Engineer: What surface of the target does this nanobody cover?

Analyst: A largely helical face of small ribosomal subunit protein bS20 from Flavobacterium johnsoniae, where arginines and lysines lie among hydrophobic side chains. All structures and binding outcomes here are computed predictions, with no assay behind them.

Engineer: The target sequence is: MANHKSALKRIRSNEKRRVLNRYQHKTTRNAIKALRLATDKSDAAAKLSTVISMIDKLAKKNIIHDNKASNLKSKLTKHVAKL

The starting nanobody is: DVQLVESGGGLVQPGGSLRLSCAASGRTSRIWEMGWFRQAPGKEREFIGAIMWEDGSTYYALSEKGRFTISRDNSKNTLYLQMNSLRPEDTAVYYCAASLSIDSREEEDFDYWGQGTLVTVSS

In silico complex, binder last:
């Protein structure tokens, strides 16, 4: 006999995970946006490693594909270097 | 800042084709993605698809079945929407949008918007 309470727990856990993944994605999107708006090289460089870590976490959770994560990190690094 | 101006809307017969344009001007080097939405009368704004500005790769809403094609002309900073096999239910105001970040597909993901161009599909 299927455990009704166990099925409900899985549904709530999946919903919590979806909310957290959406939050992490939105937070990363906002950090990327701030980095692309930055004009000061020192400020942007200080933020770059944190933003790269956020992108890596999205890829680890399969929120974005590994190829997209690699491309994004490369473009952001080049952007900061050109400031 | 960034300004977006759509053009190419109008009246077209069912089964016909239409190409919309969106000219981007201002600080366009900051744009990461551009996309198209539409809003039919009495309905919510609907995502059609987007393009990664630098490499031209595209992605579309799941409901889109290949009748619409997004492209761009880098030399003119212009985004296009080619619409084929048009149906009356495609009647809507079509909006161009630009985003400073990735994976943009919801209204709130886009930072700049055009004023819209009306497409009417009717006999």
């Amino acid at each position: 006999m299927a455990n009704h309470k166990s099925a409900l727990k899985r549904i709530r856990s999946n919903e919590k995970r979806r909310v957290l993944n959406r939050y992490q994605h939105k937070t990363t999107r906002n950090a990327i946006k701030a980095l692309r708006l930055a004009t000061d090289k020192s400020d942007a460089a200080a933020k770059l490693s944190t933003v790269i870590s956020m992108i890596d976490k999205l890829a680890k959770k399969n929120i974005i594909h590994d190829n997209k994560a690699s491309n994004l990190k490369s473009k952001l690094t080049k952007h900061v270097a050109k400031l | 800042d960034v300004q977006l101006v759509e053009s190419g809307g109008g009246l077209v017969q069912p089964g016909g084709s239409l190409r919309l344009s969106c000219a981007a001007s201002g600080r366009t080097s900051r744009i990461w993605e551009m996309g198209w939405f539409r809003q039919a009368p009495g309905k919510e704004r609907e995502f059609i698809g987007a393009i990664m500005w630098e490499d031209g790769s595209t992605y579309y809403a799941l409901s889109e079945k290949g009748r619409f094609t997004i492209s761009r002309d880098n030399s003119k900073n212009t985004l296009y929407l080619q619409m084929n096999s048009l149906r009356p239910e495609d009647t809507a105001v079509y909006y161009c949008a630009a985003s400073l970040s990735i994976d943009s597909r919801e209204e709130e993901d886009f930072d700049y918007w055009g004023q819209g161009t009306l497409v009417t599909v009717s006999s």

Numbering runs sequentially along each chain, without an antibody scheme. What happens when binder aspartate 103, in CDR3, goes to glutamate?

Analyst: Predicted affinity decreases. Asp103 packs against target His25, hydrogen-bonds to it and forms a salt bridge with target Lys68. The mutant has no reliable pose, but since the charge is preserved, the extra length may be the difficulty. The start remains the working design.

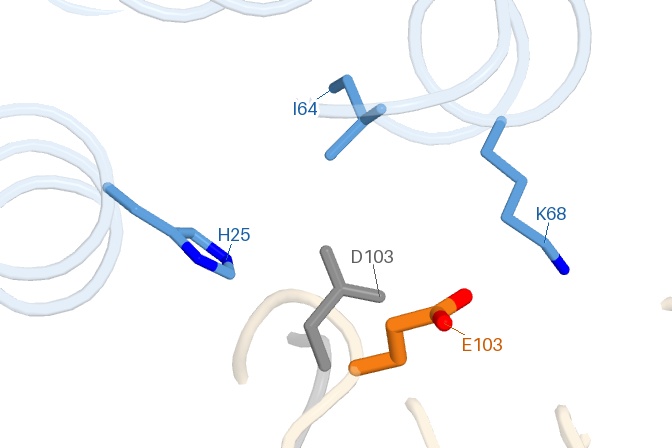
Aspartate 103 to glutamate, with the old side chain gray, the new one orange, and target His25, Ile64 and Lys68 blue. Only one of the repeated predictions is pictured each time, with dashes for its possible hydrogen bonds; the discussion ignores those that don't recur across predictions.

Engineer: And serine 101 to glycine, in the same loop?

Analyst: That also lowers predicted affinity. Ser101 rests against target Arg29 and hydrogen-bonds to its backbone. Glycine removes the hydroxyl and may loosen the loop, though this mutant's placement is uncertain.

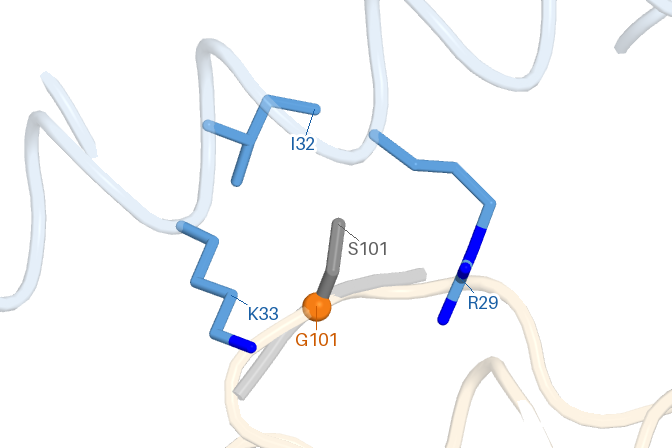
Serine 101 to glycine, overlaid on the earlier pose, with target Arg29, Ile32 and Lys33.

Engineer: What about tryptophan 32 to methionine, in CDR1?

Analyst: Predicted affinity increases greatly, and this becomes the working design. Trp32 lies against target Arg36, Leu72 and Lys75, while Met32 keeps only Arg36 and Lys75. Binder Ser101 gains packing with target Ile32, and binder Glu108 loses its salt bridge to target Lys26. A slimmer, flexible side chain may let the neighboring loop settle better.

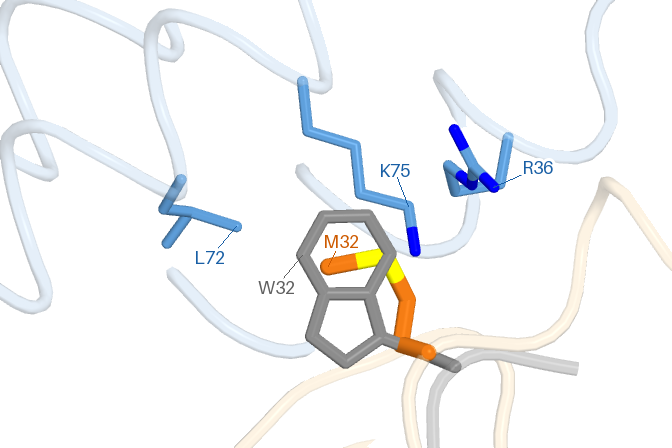
Tryptophan 32 to methionine, with target Arg36, Leu72 and Lys75.

Engineer: With Met32 in place, how does serine 99 to glutamine fare in CDR3?

Analyst: There is a large decrease in predicted affinity. Ser99 only grazes target Arg29 in the working design, and the mutant cannot be placed with confidence. Perhaps there is little room for a larger residue.

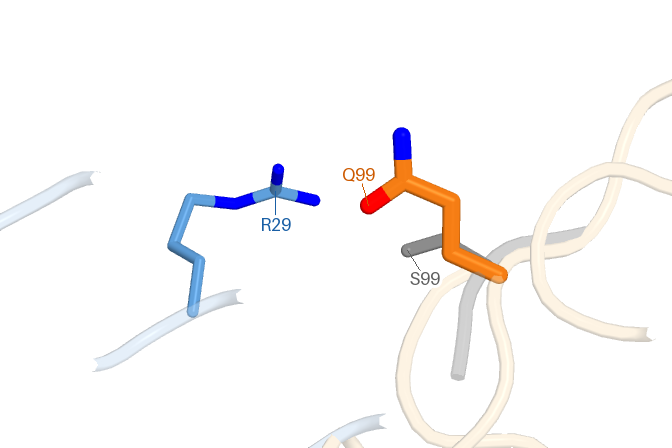
Serine 99 to glutamine, overlaid on the earlier pose, with target Arg29.

Engineer: Suppose a mutant combines arginine 30 to tyrosine in CDR1 with isoleucine 102 to valine and aspartate 103 to tyrosine in CDR3.

Analyst: Predicted affinity decreases sharply. Tyr30 keeps the backbone hydrogen bond to target Arg36 but shifts its packing from target Leu37 to His79. Val102 still contacts target Arg29 and Leu72 but no longer reaches Ile32. Tyr103 lies against target His25 and Ile64, giving up aspartate's hydrogen bond and salt bridge. New salt bridges from binder Glu106 and Asp109 to target Arg22 do not compensate, and no single mutation can be blamed.

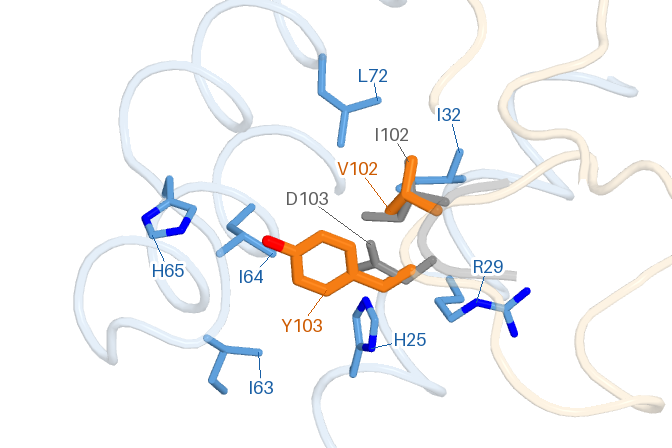
Aspartate 103 to tyrosine and isoleucine 102 to valine, with target residues including His25, Arg29, Ile32, Ile64 and Leu72.

Engineer: What does isoleucine 102 to leucine do alone?

Analyst: It causes a steep decrease in predicted affinity. Ile102 sits against target Ile32 and Leu72, with its backbone hydrogen-bonded to target Arg29. Leucine yields no dependable pose. The two are equal in size, which suggests that shape matters here.

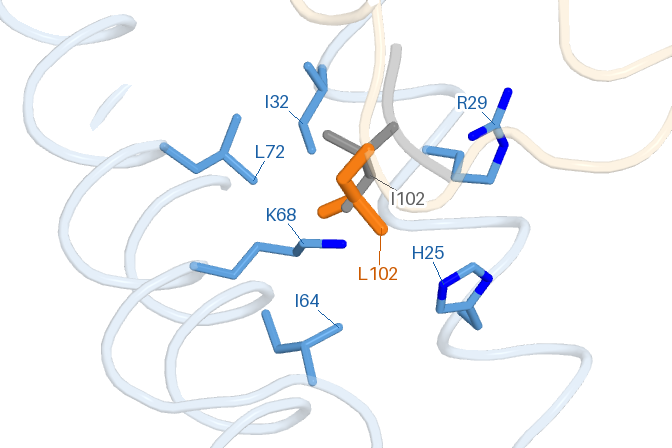
Isoleucine 102 to leucine, with target residues including Arg29, Ile32 and Leu72.

Engineer: And isoleucine 102 to phenylalanine?

Analyst: Predicted affinity increases, so Phe102 joins Met32 in the working design. It retains isoleucine's contacts and adds packing against target His25, Thr28 and Arg29, while binder Ser101 gains contact with target Lys33. The flat ring seems to cover this patch more fully than the branched side chains.

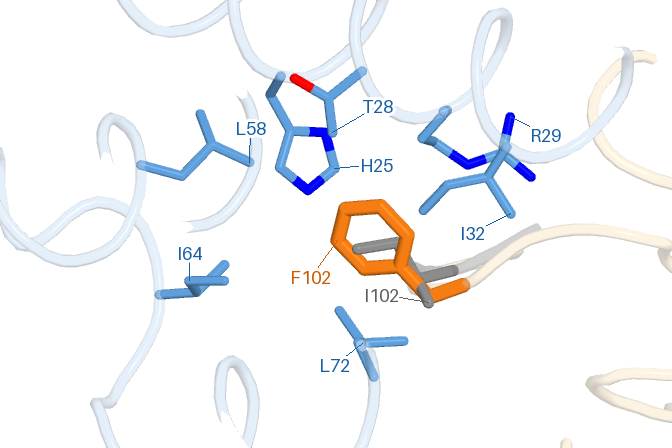
Isoleucine 102 to phenylalanine, with target residues including His25, Thr28, Arg29, Ile32 and Leu72.

Engineer: How about glutamate 54 to aspartate in CDR2, with serine 104 to leucine and tyrosine 112 to phenylalanine in CDR3?

Analyst: Together they greatly decrease predicted affinity. In the working design, Glu54 forms a salt bridge with target Lys75, Ser104 hydrogen-bonds to target Arg29, and Tyr112 just brushes target Leu37. Losing the serine hydroxyl is a plausible cause, but the mutant's pose is unresolved and the mutations are not separated.

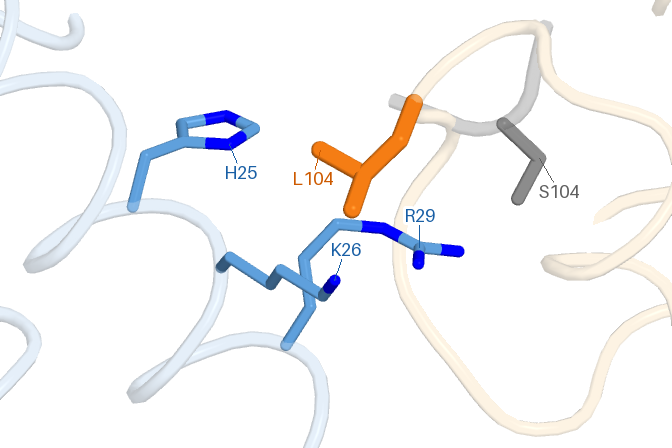
Serine 104 to leucine, overlaid on the earlier pose, with target His25, Lys26 and Arg29.

Engineer: What follows from aspartate 111 to glutamine, in CDR3?

Analyst: Predicted affinity falls a long way. Asp111 packs against target Lys33 and pairs with its charge. Neutral glutamine cannot form that salt bridge, which probably matters, although there is no trustworthy pose to inspect.

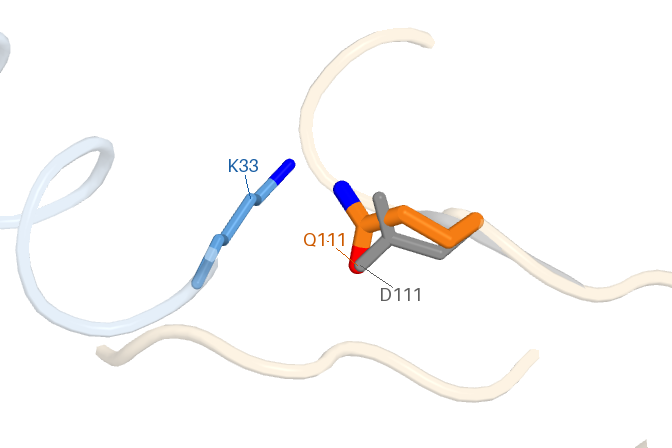
Aspartate 111 to glutamine, overlaid on the earlier pose, with target Lys33.

Engineer: Take methionine 32 to tryptophan, serine 101 to glycine and phenylalanine 102 to tyrosine together.

Analyst: The decrease in predicted affinity is large, and the binding geometry is uncertain. The mutant restores bulk where Met32 meets target Arg36, removes Ser101's side chain from target Arg29 and Lys33, and adds a hydroxyl to Phe102's closely packed ring. Trp32 and Gly101 each fare worse in earlier comparisons, so this says little about tyrosine.

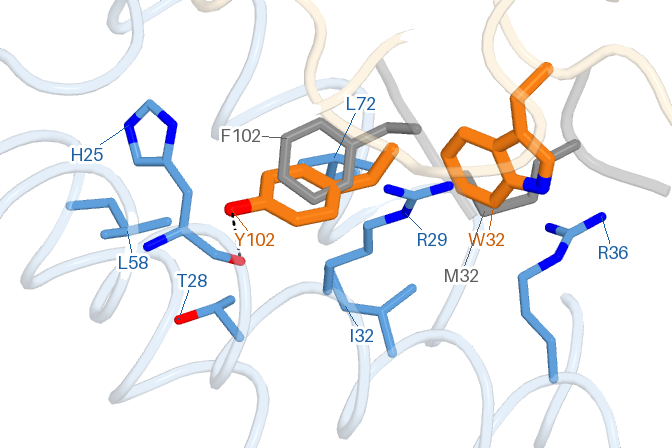
Phenylalanine 102 to tyrosine and methionine 32 to tryptophan, with target residues including His25, Arg29, Ile32, Arg36 and Leu72.

Engineer: What about serine 99 to threonine?

Analyst: Predicted affinity decreases greatly. In the current working design Ser99 hydrogen-bonds to target Arg29, whereas Thr99 only skims target Arg29 and Lys33. Binder Asp103 gains packing with target Lys68, without making up the difference. The added methyl may misalign the hydroxyl, and a tight site would fit the glutamine result too.

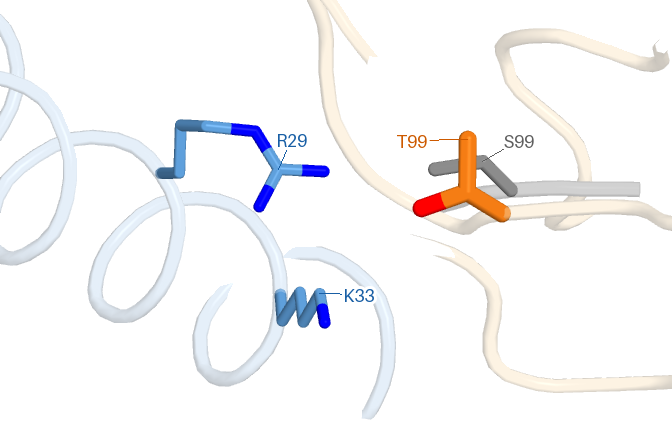
Serine 99 to threonine, with target Arg29 and Lys33.

Engineer: Within CDR3, what of serine 101 to threonine, aspartate 109 to serine and aspartate 111 to glycine?

Analyst: Predicted affinity is far lower, with no clear pose. Ser101 and Asp109 both engage target Arg29 and Lys33, and the mutant removes the charges behind the salt bridges from Asp109 to target Arg29 and from Asp111 to target Lys33. That probably suits this basic surface poorly, but each mutation's share is unknown.

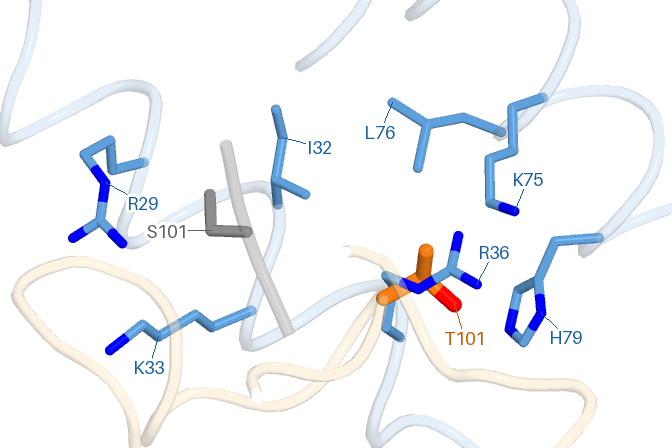
Serine 101 to threonine, overlaid on the earlier pose, with target residues including Arg29, Ile32, Lys33 and Arg36.

Engineer: How does serine 101 to glycine behave alone, now that Met32 and Phe102 are present?

Analyst: Here it brings a large decrease in predicted affinity. Serine hydrogen-bonds to the backbone of target Arg29 and packs against that residue and target Lys33. Glycine again leaves the pose in doubt, suggesting that the serine helps hold the loop in both backgrounds.

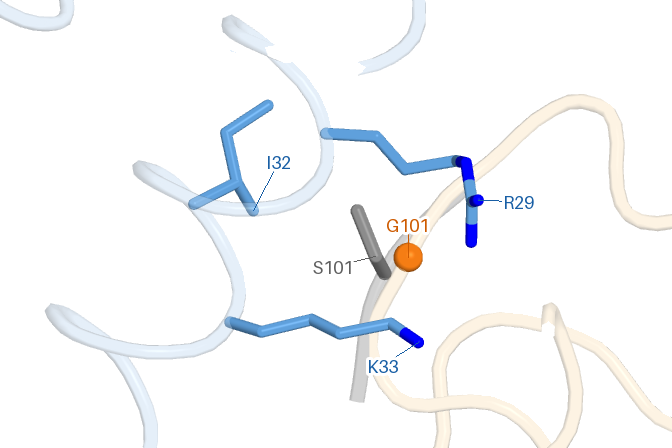
Serine 101 to glycine, with target Arg29, Ile32 and Lys33.

Engineer: And aspartate 103 to threonine?

Analyst: Predicted affinity drops steeply. Asp103 still links target His25 and Lys68 in the working design, while the mutant finds no convincing placement. Threonine lacks the charge and glutamate has extra length, so the site appears sensitive to both.

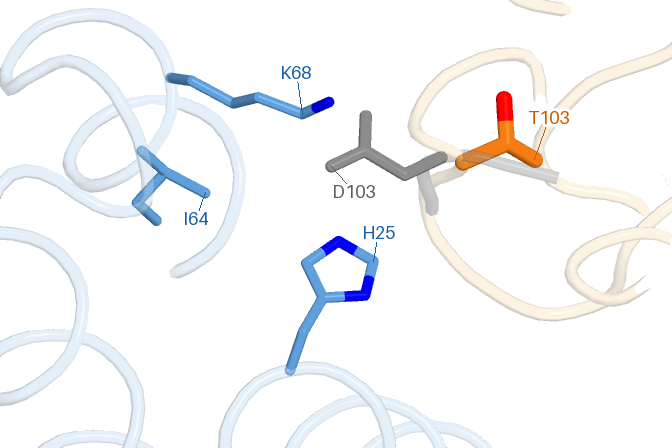
Aspartate 103 to threonine, with target His25, Ile64 and Lys68.

Engineer: Consider arginine 30 to isoleucine, glutamate 54 to aspartate and glutamate 106 to arginine, one in each CDR.

Analyst: Predicted affinity increases, and all three enter the working design. Ile30 keeps the backbone hydrogen bond to target Arg36 and packs against it, giving up Arg30's packing with target Leu37 and its hydrogen bonds to the backbone of both. Binder Arg27 now bonds to the backbone of target Leu37. Asp54 preserves the packing and salt bridge with target Lys75, and neither Glu106 nor Arg106 makes lasting target contact. The gain belongs to the set.

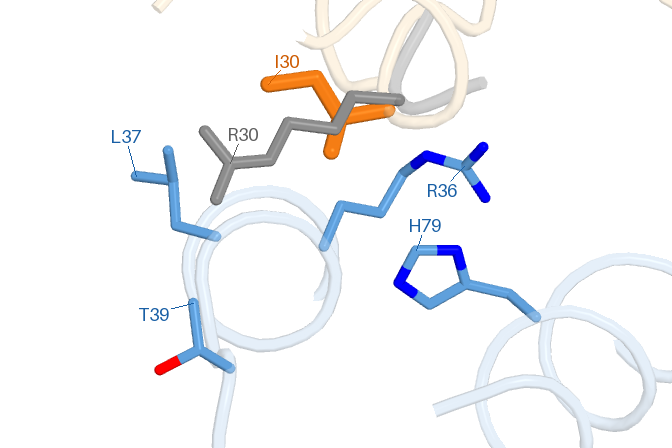
Arginine 30 to isoleucine, with target Arg36, Leu37, Thr39 and His79.

Engineer: From there, what about isoleucine 30 to aspartate, methionine 32 to glutamate and aspartate 103 to histidine?

Analyst: They decrease predicted affinity by a wide margin and leave no reliable pose. Acids replace the hydrophobic side chains lying against target Arg36, and histidine removes the charge paired with target Lys68. Any of these could contribute.

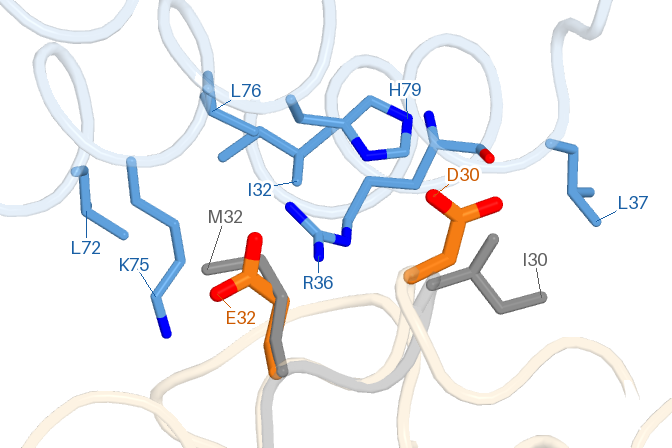
Methionine 32 to glutamate and isoleucine 30 to aspartate, overlaid on the earlier pose, with target residues including Arg36, Leu37 and Lys75.

Engineer: And aspartate 54 to arginine?

Analyst: Predicted affinity is essentially unchanged, and the working design keeps Asp54. Arginine loses the packing and salt bridge with target Lys75 and sits near the like charge of target Lys82. The contacts do not explain why this is tolerated.

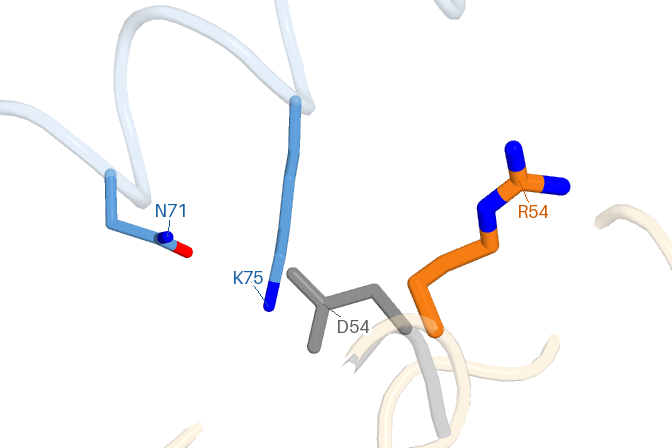
Aspartate 54 to arginine, with target Asn71 and Lys75.

Engineer: Which design ranks highest overall?

Analyst: The one carrying Ile30, Met32, Asp54, Phe102 and Arg106. Its predicted affinity is far above the start's, and its interface is modelled with confidence. Its sequence is: DVQLVESGGGLVQPGGSLRLSCAASGRTSIIMEMGWFRQAPGKEREFIGAIMWDDGSTYYALSEKGRFTISRDNSKNTLYLQMNSLRPEDTAVYYCAASLSFDSRREEDFDYWGQGTLVTVSS

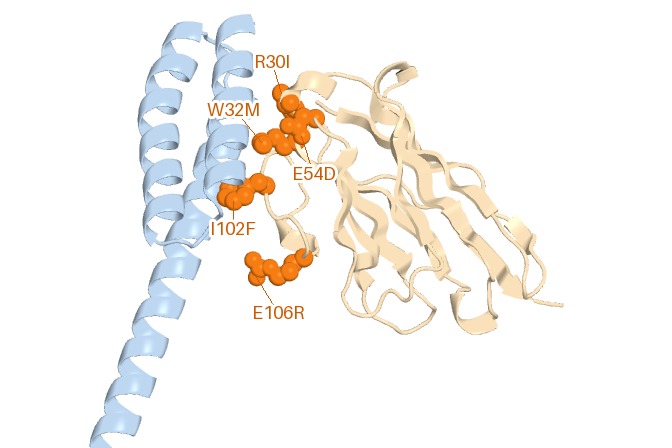
The whole final complex, with the target pale blue, the binder pale orange and the side chains that differ from the start as orange spheres.

Engineer: So what does this target want from a binder?

Analyst: The predictions favor a CDR3 that surrounds target Arg29 with small polar side chains, namely Ser99, Ser101, Ser104 and Asp109, though the last two are varied only in combinations. They favor phenylalanine at binder position 102, spanning target His25 to Ile32 and reaching Leu72, and aspartates at binder positions 103 and 111 facing target Lys68 and Lys33. In CDR1 they prefer methionine to tryptophan at position 32, against target Arg36, with Ile30 supported only as part of a set. Binder position 54 accepts either charge. They disfavor enlarging Ser99, removing Ser101's side chain, putting leucine at binder position 102, lengthening Asp103, and neutralizing Asp103 or Asp111.